Edits to a nanobody against antibiotic biosynthesis monooxygenase

The target is antibiotic biosynthesis monooxygenase from Propionibacteriaceae.

Target sequence: MYFIVVKFQTKPEWTDRWLGLVDDFTRATRAEPGNLWFEWSRSVENPHEFVLVEAFTDDGAAPHVQSEHFQKAMKDLPQALASTPKIVSRQVEGEGWGEMGEMQVEPTPGG

Starting nanobody, numbered sequentially along the chain: EVQLVESGGGLVQAGGSLRLSCVASGITEGLLANAWYRQPPGNERDWVATIAGDLTKYADSVKGRFTVSRDNAKNTLYLQMNSLEPEDTATYYCWDRFLQIWGQGTLVTVSS

Structure prediction before any mutation:
Amino acid sequence: MYFIVVKFQTKPEWTDRWLGLVDDFTRATRAEPGNLWFEWSRSVENPHEFVLVEAFTDDGAAPHVQSEHFQKAMKDLPQALASTPKIVSRQVEGEGWGEMGEMQVEPTPGG
Amino acid sequence: EVQLVESGGGLVQAGGSLRLSCVASGITEGLLANAWYRQPPGNERDWVATIAGDLTKYADSVKGRFTVSRDNAKNTLYLQMNSLEPEDTATYYCWDRFLQIWGQGTLVTVSS
Repeated sequence: MYFIVVKFQTKPEWTDRWLGLVDDFTRATRAEPGNLWFEWSRSVENPHEFVLVEAFTDDGAAPHVQSEHFQKAMKDLPQALASTPKIVSRQVEGEGWGEMGEMQVEPTPGG
Repeated sequence: EVQLVESGGGLVQAGGSLRLSCVASGITEGLLANAWYRQPPGNERDWVATIAGDLTKYADSVKGRFTVSRDNAKNTLYLQMNSLEPEDTATYYCWDRFLQIWGQGTLVTVSS
């Protein structure tokens, strides 16, 4: 799989609007058969930073970058950004999340 | 192991043209999102051009003179450089965004 983390620095006036701006891109990406996850987080350390954690199957990256929603995002998102996003991307073996047994949590009883 | 190998650099007079190639070997999924960078002598590496899917983007200093393209059948990235200027003198590097690997570079020298 391709495992990817992207850090976005928003302009201050766009920070509270960022998730709305990326909503169509997010939903269309999650609908791709080769998208394993596509998850947004807001940094607690940097008030104008959003972090995207994404993954694609090995054959899923090509349809993603060729998609209309990718190309639209590359045109639309820079207006809201203070700088070019930073990225770490690696092709790794396997897919999915494992458990961190060192921090095992027992299930909550009942509902 | 995956490698990117640039070629096509050399000495050219101002106003001339060169075509750089970057061949990927050991790649399984093809060239997906790629860029050219250049490092002028004694300076830092600068972004030149990007291609991802059908999207192309260029640094202002090269717009209208340089064209990035890709041949997926050959796993090769190209940079067509026209109207070359002495300021274009640099080592040119190929970059793969998904694998985050660099090529070894190819030297372009533009003489006045």

All structures here, and every judgment of whether an edit helped, hurt or made no difference to binding, were computed rather than measured.

1. The first variant changed L to W at position 99, in the binder's CDR3, where the leucine had packed against Q91 on a target strand. It scored far below the starting design. The complex could no longer be modelled with confidence, so the tryptophan had no contacts worth interpreting. An indole is much larger and more rigid than a leucine side chain, and may not have fitted beside the strand.

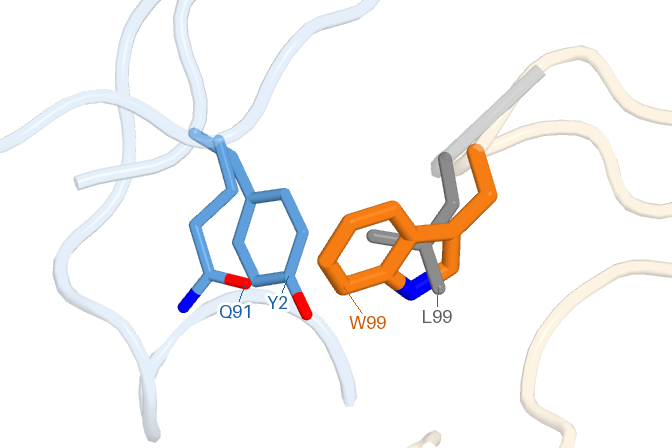
L to W at position 99 near target Y2 and Q91, with the old side chain in gray, the new one in orange and target residues in blue. Dashes in these pictures mark polar contacts in a single prediction; the description keeps to bonds found in a majority of the models.

2. Two CDR2 edits came together, A to F at position 52 and L to I at position 55. The alanine had rested on target F70 and the leucine on M74, a turn apart on one helix. The pair was predicted to weaken binding greatly, and the running best remained the starting design. No reliable pose emerged. A phenyl ring could have crowded a spot where a methyl already reached F70, or isoleucine's branching could have suited M74 poorly; the effects could not be separated.

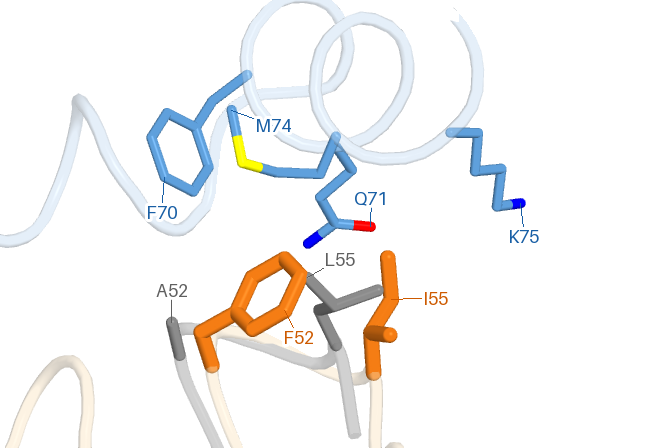
A to F at position 52 and L to I at position 55, with target F70, Q71, M74 and K75.

3. In CDR3, F to I at position 98 was combined with L to M at position 99. Binder F98 had packed against target Y2 and I4 on a strand and A61 and V65 on a helix, while its backbone hydrogen-bonded to S89. L99 had touched Q91. This variant was a far poorer predicted binder than the running best, and its placement on the target was uncertain. Both replacements were hydrophobic, so side-chain shape probably mattered, although neither edit could be blamed individually.

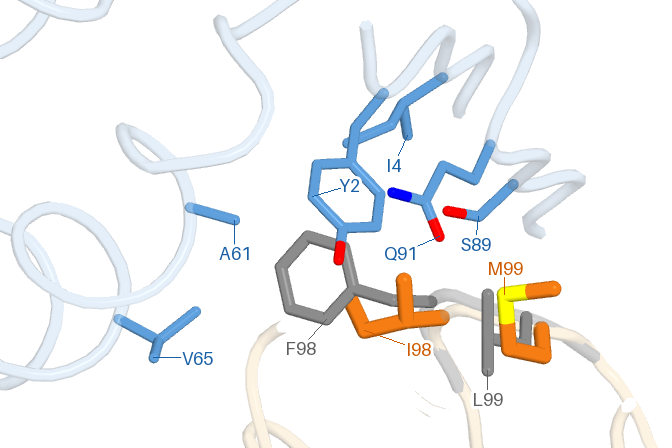
F to I at position 98 and L to M at position 99, with target Y2, I4, A61, V65, S89 and Q91.

4. The next edit, F to Y at position 98, added a hydroxyl to the ring that had sat among target Y2, I4, A61 and V65. The variant fell far below the running best and yielded no trustworthy complex. The likely explanation was a snug, largely nonpolar pocket. A hydroxyl buried there would need extra room, and would have to give up its water without necessarily finding a hydrogen-bond partner.

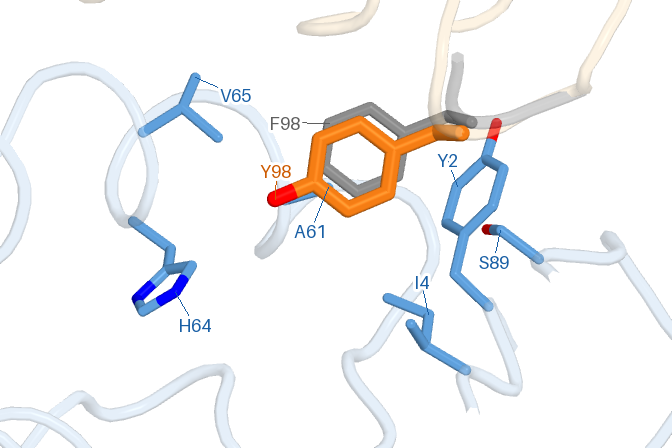
F to Y at position 98, with target Y2, I4, A61, H64, V65 and S89.

5. L to T at position 99 put a small polar residue in place of the leucine that had lain against target Q91. The edit was expected to hurt binding badly. The threonine only grazed S89 and R90. Elsewhere, binder R97 gained a backbone hydrogen bond to S89, and binder E29 moved away from Y2 and D58. With both a larger and a smaller residue faring poorly, leucine's size and shape seemed to matter, perhaps in holding CDR3 in position along the strand.

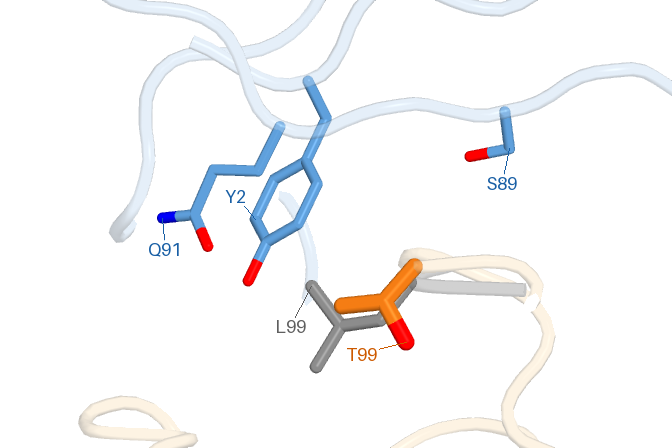
L to T at position 99, with target Y2, S89 and Q91.

6. L to G at position 55 removed the CDR2 side chain that had packed on target M74. Predicted binding was much weaker than for the running best, and the nanobody found no dependable position on the target. Glycine offers a methionine almost no surface to pack against and also loosens the backbone. Either effect could have contributed, and the simplest inference was that this position needed a substantial hydrophobic side chain.

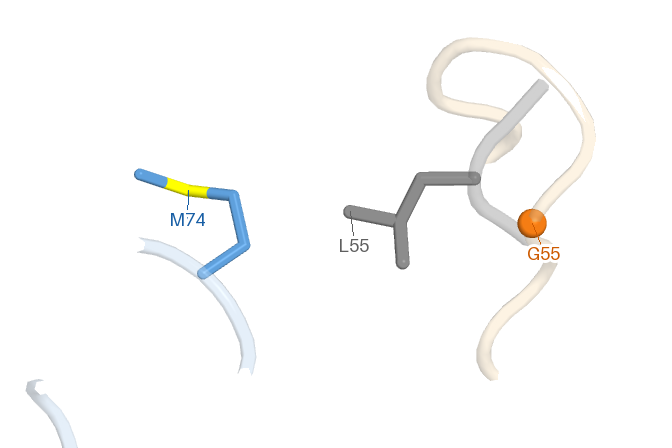
L to G at position 55, with the variant laid onto the earlier design's pose and target M74 drawn.

7. Also in CDR2, G to S at position 53 added a side chain where the glycine had just brushed V65 and Q66 on a target helix. The variant scored below the running best. The serine did pack against both residues, but binder E29 lost its contact with Y2, L32 with A61, and A52 with F70. Even this small side chain may have acted as a wedge, making local contact while easing its neighbours off the target.

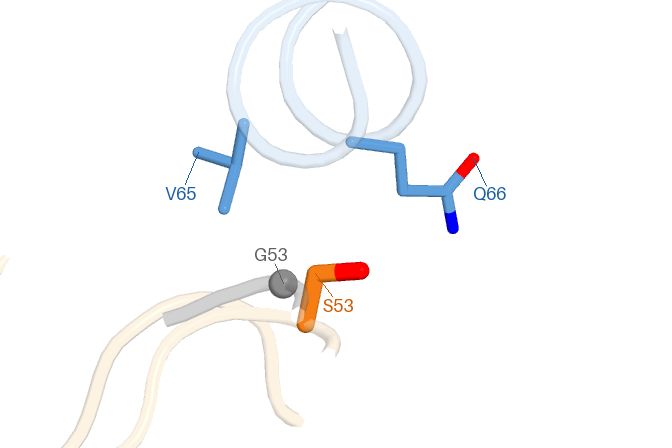
G to S at position 53, with target V65 and Q66.

8. In CDR1, L to Y at position 32 replaced a leucine that had covered target A61 and A62. The result was a poorer predicted binder than the running best. The tyrosine kept A62 but not A61, and binder E29 no longer packed on Y2. Alanines leave a helix face fairly flat and nonpolar, and a compact aliphatic side chain probably settled against it more easily than a long, rigid phenol.

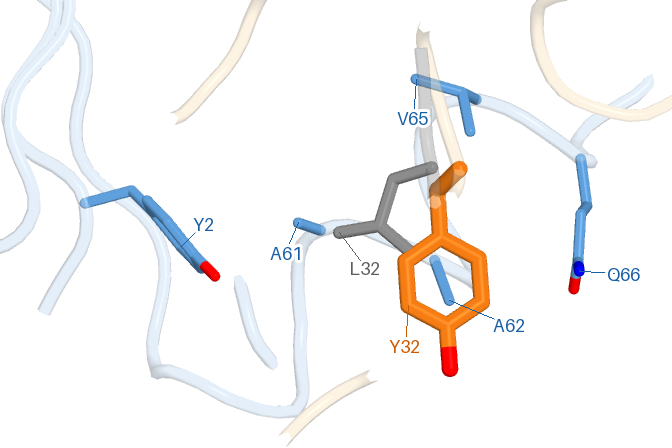
L to Y at position 32, with target Y2, A61, A62, V65 and Q66.

9. K to D at position 57 reversed the charge of a CDR2 residue that had hydrogen-bonded to the backbone of target M74. This was predicted to weaken binding, and the starting design stayed the running best. The aspartate made no lasting contact with the target. It was shorter than lysine and could not donate a hydrogen bond to a backbone carbonyl. Its negative charge may also have been unwelcome near the carbonyls at the end of the helix, so the missing bond need not have been the whole cause.

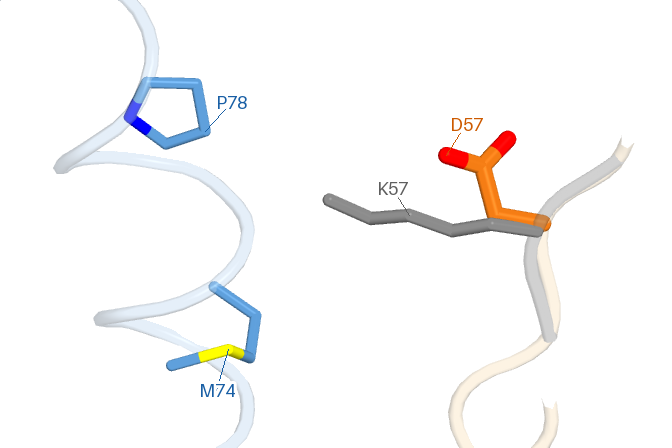
K to D at position 57, with target M74 and P78.

10. This variant paired G to M at position 53 with Q to N at position 100. The glycine had lain lightly against target V65 and Q66. The CDR3 glutamine had hydrogen-bonded to R90 and to the backbone of I87 and S89, and had packed on V88 and S89. Together the edits scored far below the running best, leaving no credible pose. Methionine might have aggravated the crowding suspected with serine, and asparagine's shorter amide might have fallen short of the strand, but their shares were unknown.

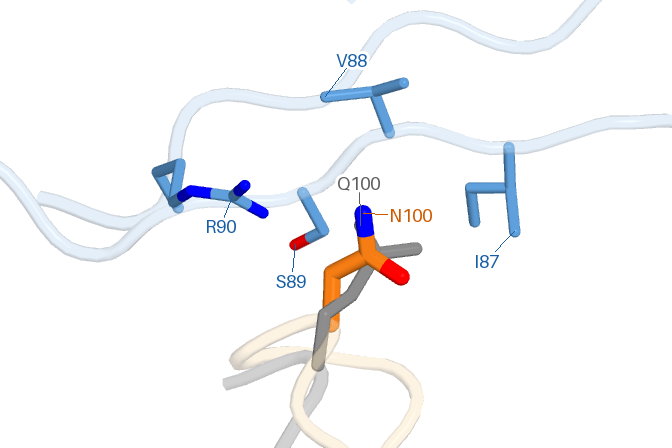
Q to N at position 100, with target I87, V88, S89 and R90.

11. F to L at position 98 exchanged the ring that had contacted target Y2, I4, A61 and V65 for a smaller aliphatic group. A large drop in binding was predicted. The leucine retained Y2 and the backbone hydrogen bond to S89, but no longer reached I4, A61 or V65. Binder E29 also drew away from the like-charged D58, without rescuing the variant. Taken with the tyrosine result, this suggested a pocket that needed the full phenyl ring to span strand and helix, yet tolerated no added hydroxyl.

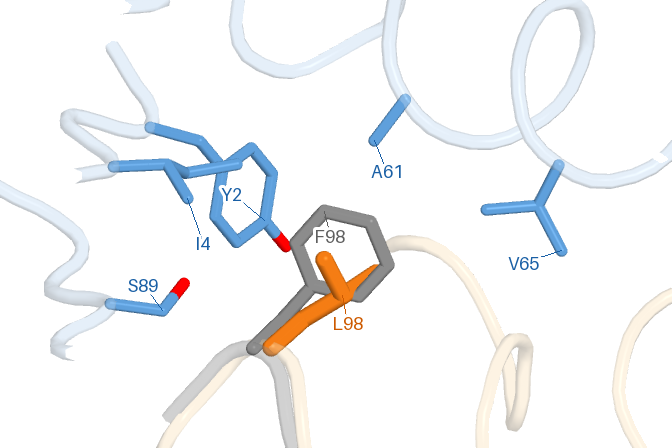
F to L at position 98, with target Y2, I4, A61, V65 and S89.

12. F to I at position 98 was next combined with Q to M at position 100. The phenylalanine had occupied the pocket beside target Y2 and V65, and the glutamine had run along the strand from I87 to R90. The variant was a much poorer predicted binder than the running best, and no convincing complex was obtained. Isoleucine probably underfilled the pocket, as leucine had, while methionine kept roughly glutamine's length without its hydrogen-bonding amide. Either loss might have been enough.

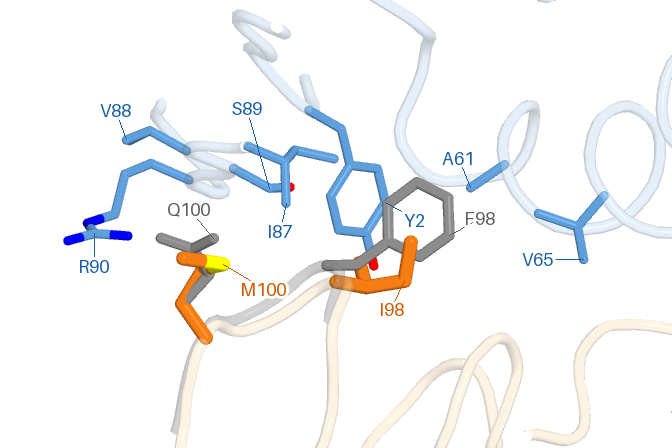
F to I at position 98 and Q to M at position 100, with target Y2, A61, V65, I87, V88, S89 and R90.

13. Q to E at position 100 altered only the tip of the residue that had hydrogen-bonded to target I87, S89 and R90. The edit was expected to hurt greatly, and the starting design remained the running best. The binding geometry could not be established. Although target R90 might have seemed a natural partner, glutamate cannot donate hydrogen bonds to backbone carbonyls, and its charge is costly to strip of water. The site appeared to prefer a neutral amide.

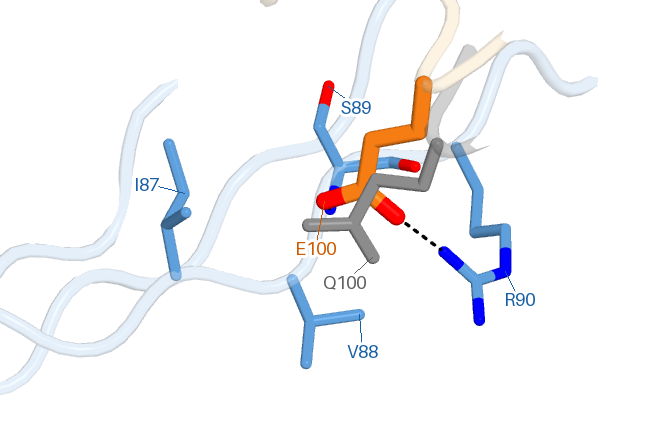
Q to E at position 100, with target I87, V88, S89 and R90.

14. E to H at position 29, in CDR1, came with L to F at position 55, in CDR2. The glutamate had packed on target Y2 and D58, placing its negative charge near the aspartate's, and the leucine had touched M74. The variant scored above the starting design and became the running best, with both edits carried forward. H29 packed against Y2 and hydrogen-bonded to it, while F55 covered K75 as well as M74. Binder Q100 gained packing on I87, and K57 lost its bond to the M74 backbone, which therefore seemed dispensable in this setting. Relief of charge repulsion and broader packing on the helix were both plausible reasons, but neither edit was tested alone.

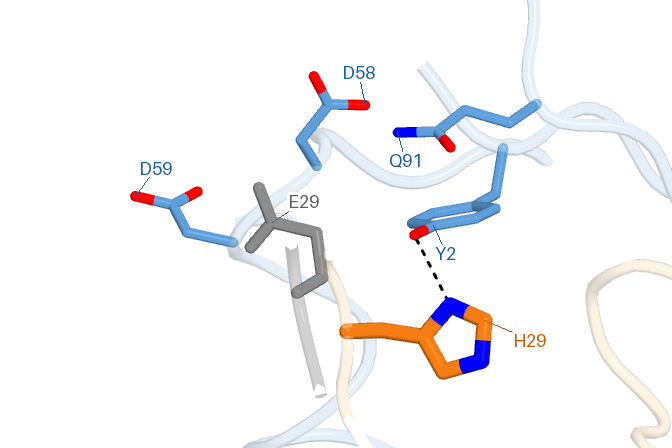
E to H at position 29, with target Y2, D58, D59 and Q91.

15. L to I at position 32 was made on this new running best, in which the leucine touched target A61, A62 and V65. Predicted binding was essentially unchanged, and the leucine was kept. The isoleucine stayed on both alanines but let go of V65. Since tyrosine had lost A61 and done worse, a compact aliphatic group over the alanines seemed to count for more than its exact branching.

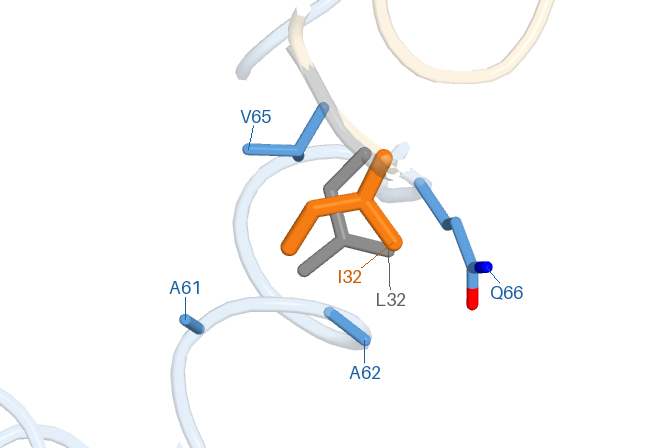
L to I at position 32, with target A61, A62, V65 and Q66.

16. R to V at position 97 shortened and neutralized a CDR3 residue that had packed against I87 on the target strand. The edit was predicted to strengthen binding over the running best and was retained. Valine kept the I87 contact, which suggested that the site called for nonpolar packing, and that arginine's charge and flexibility had been an unnecessary cost. The surrounding contacts shifted too. Binder H29 left Y2 to pack on D58, L32 picked up Y2, and Q100 lost its hydrogen bond to the I87 backbone. These exchanges did not by themselves explain the gain.

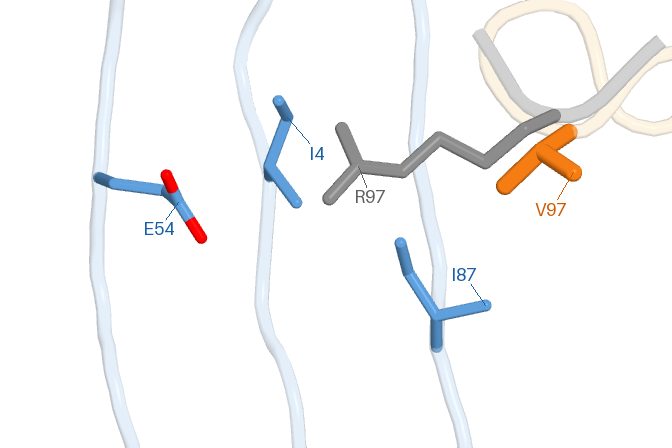
R to V at position 97, with target I4, E54 and I87.

The best design overall carried E to H at position 29, L to F at position 55 and R to V at position 97. It was a far better predicted binder than the starting nanobody, and its interface was modelled with confidence.

Final sequence: EVQLVESGGGLVQAGGSLRLSCVASGITHGLLANAWYRQPPGNERDWVATIAGDFTKYADSVKGRFTVSRDNAKNTLYLQMNSLEPEDTATYYCWDVFLQIWGQGTLVTVSS

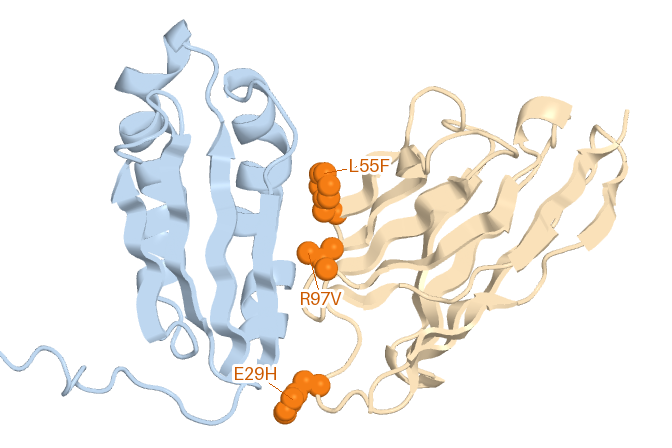
The final complex, with the target in pale blue, the binder in pale orange and the side chains that differ from the start as orange spheres.

For this target, the predictions favored an interface centred on binder F98, with its ring among target Y2, I4, A61 and V65 and its backbone bonded to S89. Neither tyrosine nor leucine could stand in for it. Beside it they favored a small hydrophobic residue at 97 against target I87, leucine at 99 and glutamine at 100. Every variant that altered 99 or 100 fared much worse, although the final model showed no clear contact for L99 and only packing on S89 for Q100, so contacts alone did not account for their importance.

Along the target helices, the predictions favored leucine or isoleucine at binder position 32 over A61 and A62, and glycine at 53 beside V65 and Q66. Alanine remained at 52 against F70, though it was never varied alone. A large hydrophobic residue suited 55, against M74 and K75, and histidine suited 29, near D58, with the caveat that F55 and H29 were supported only as a pair. The predictions argued against added bulk at 32, 53 and 99, loss of the side chain at 55, and acidic residues at 57, at 100 and probably at 29.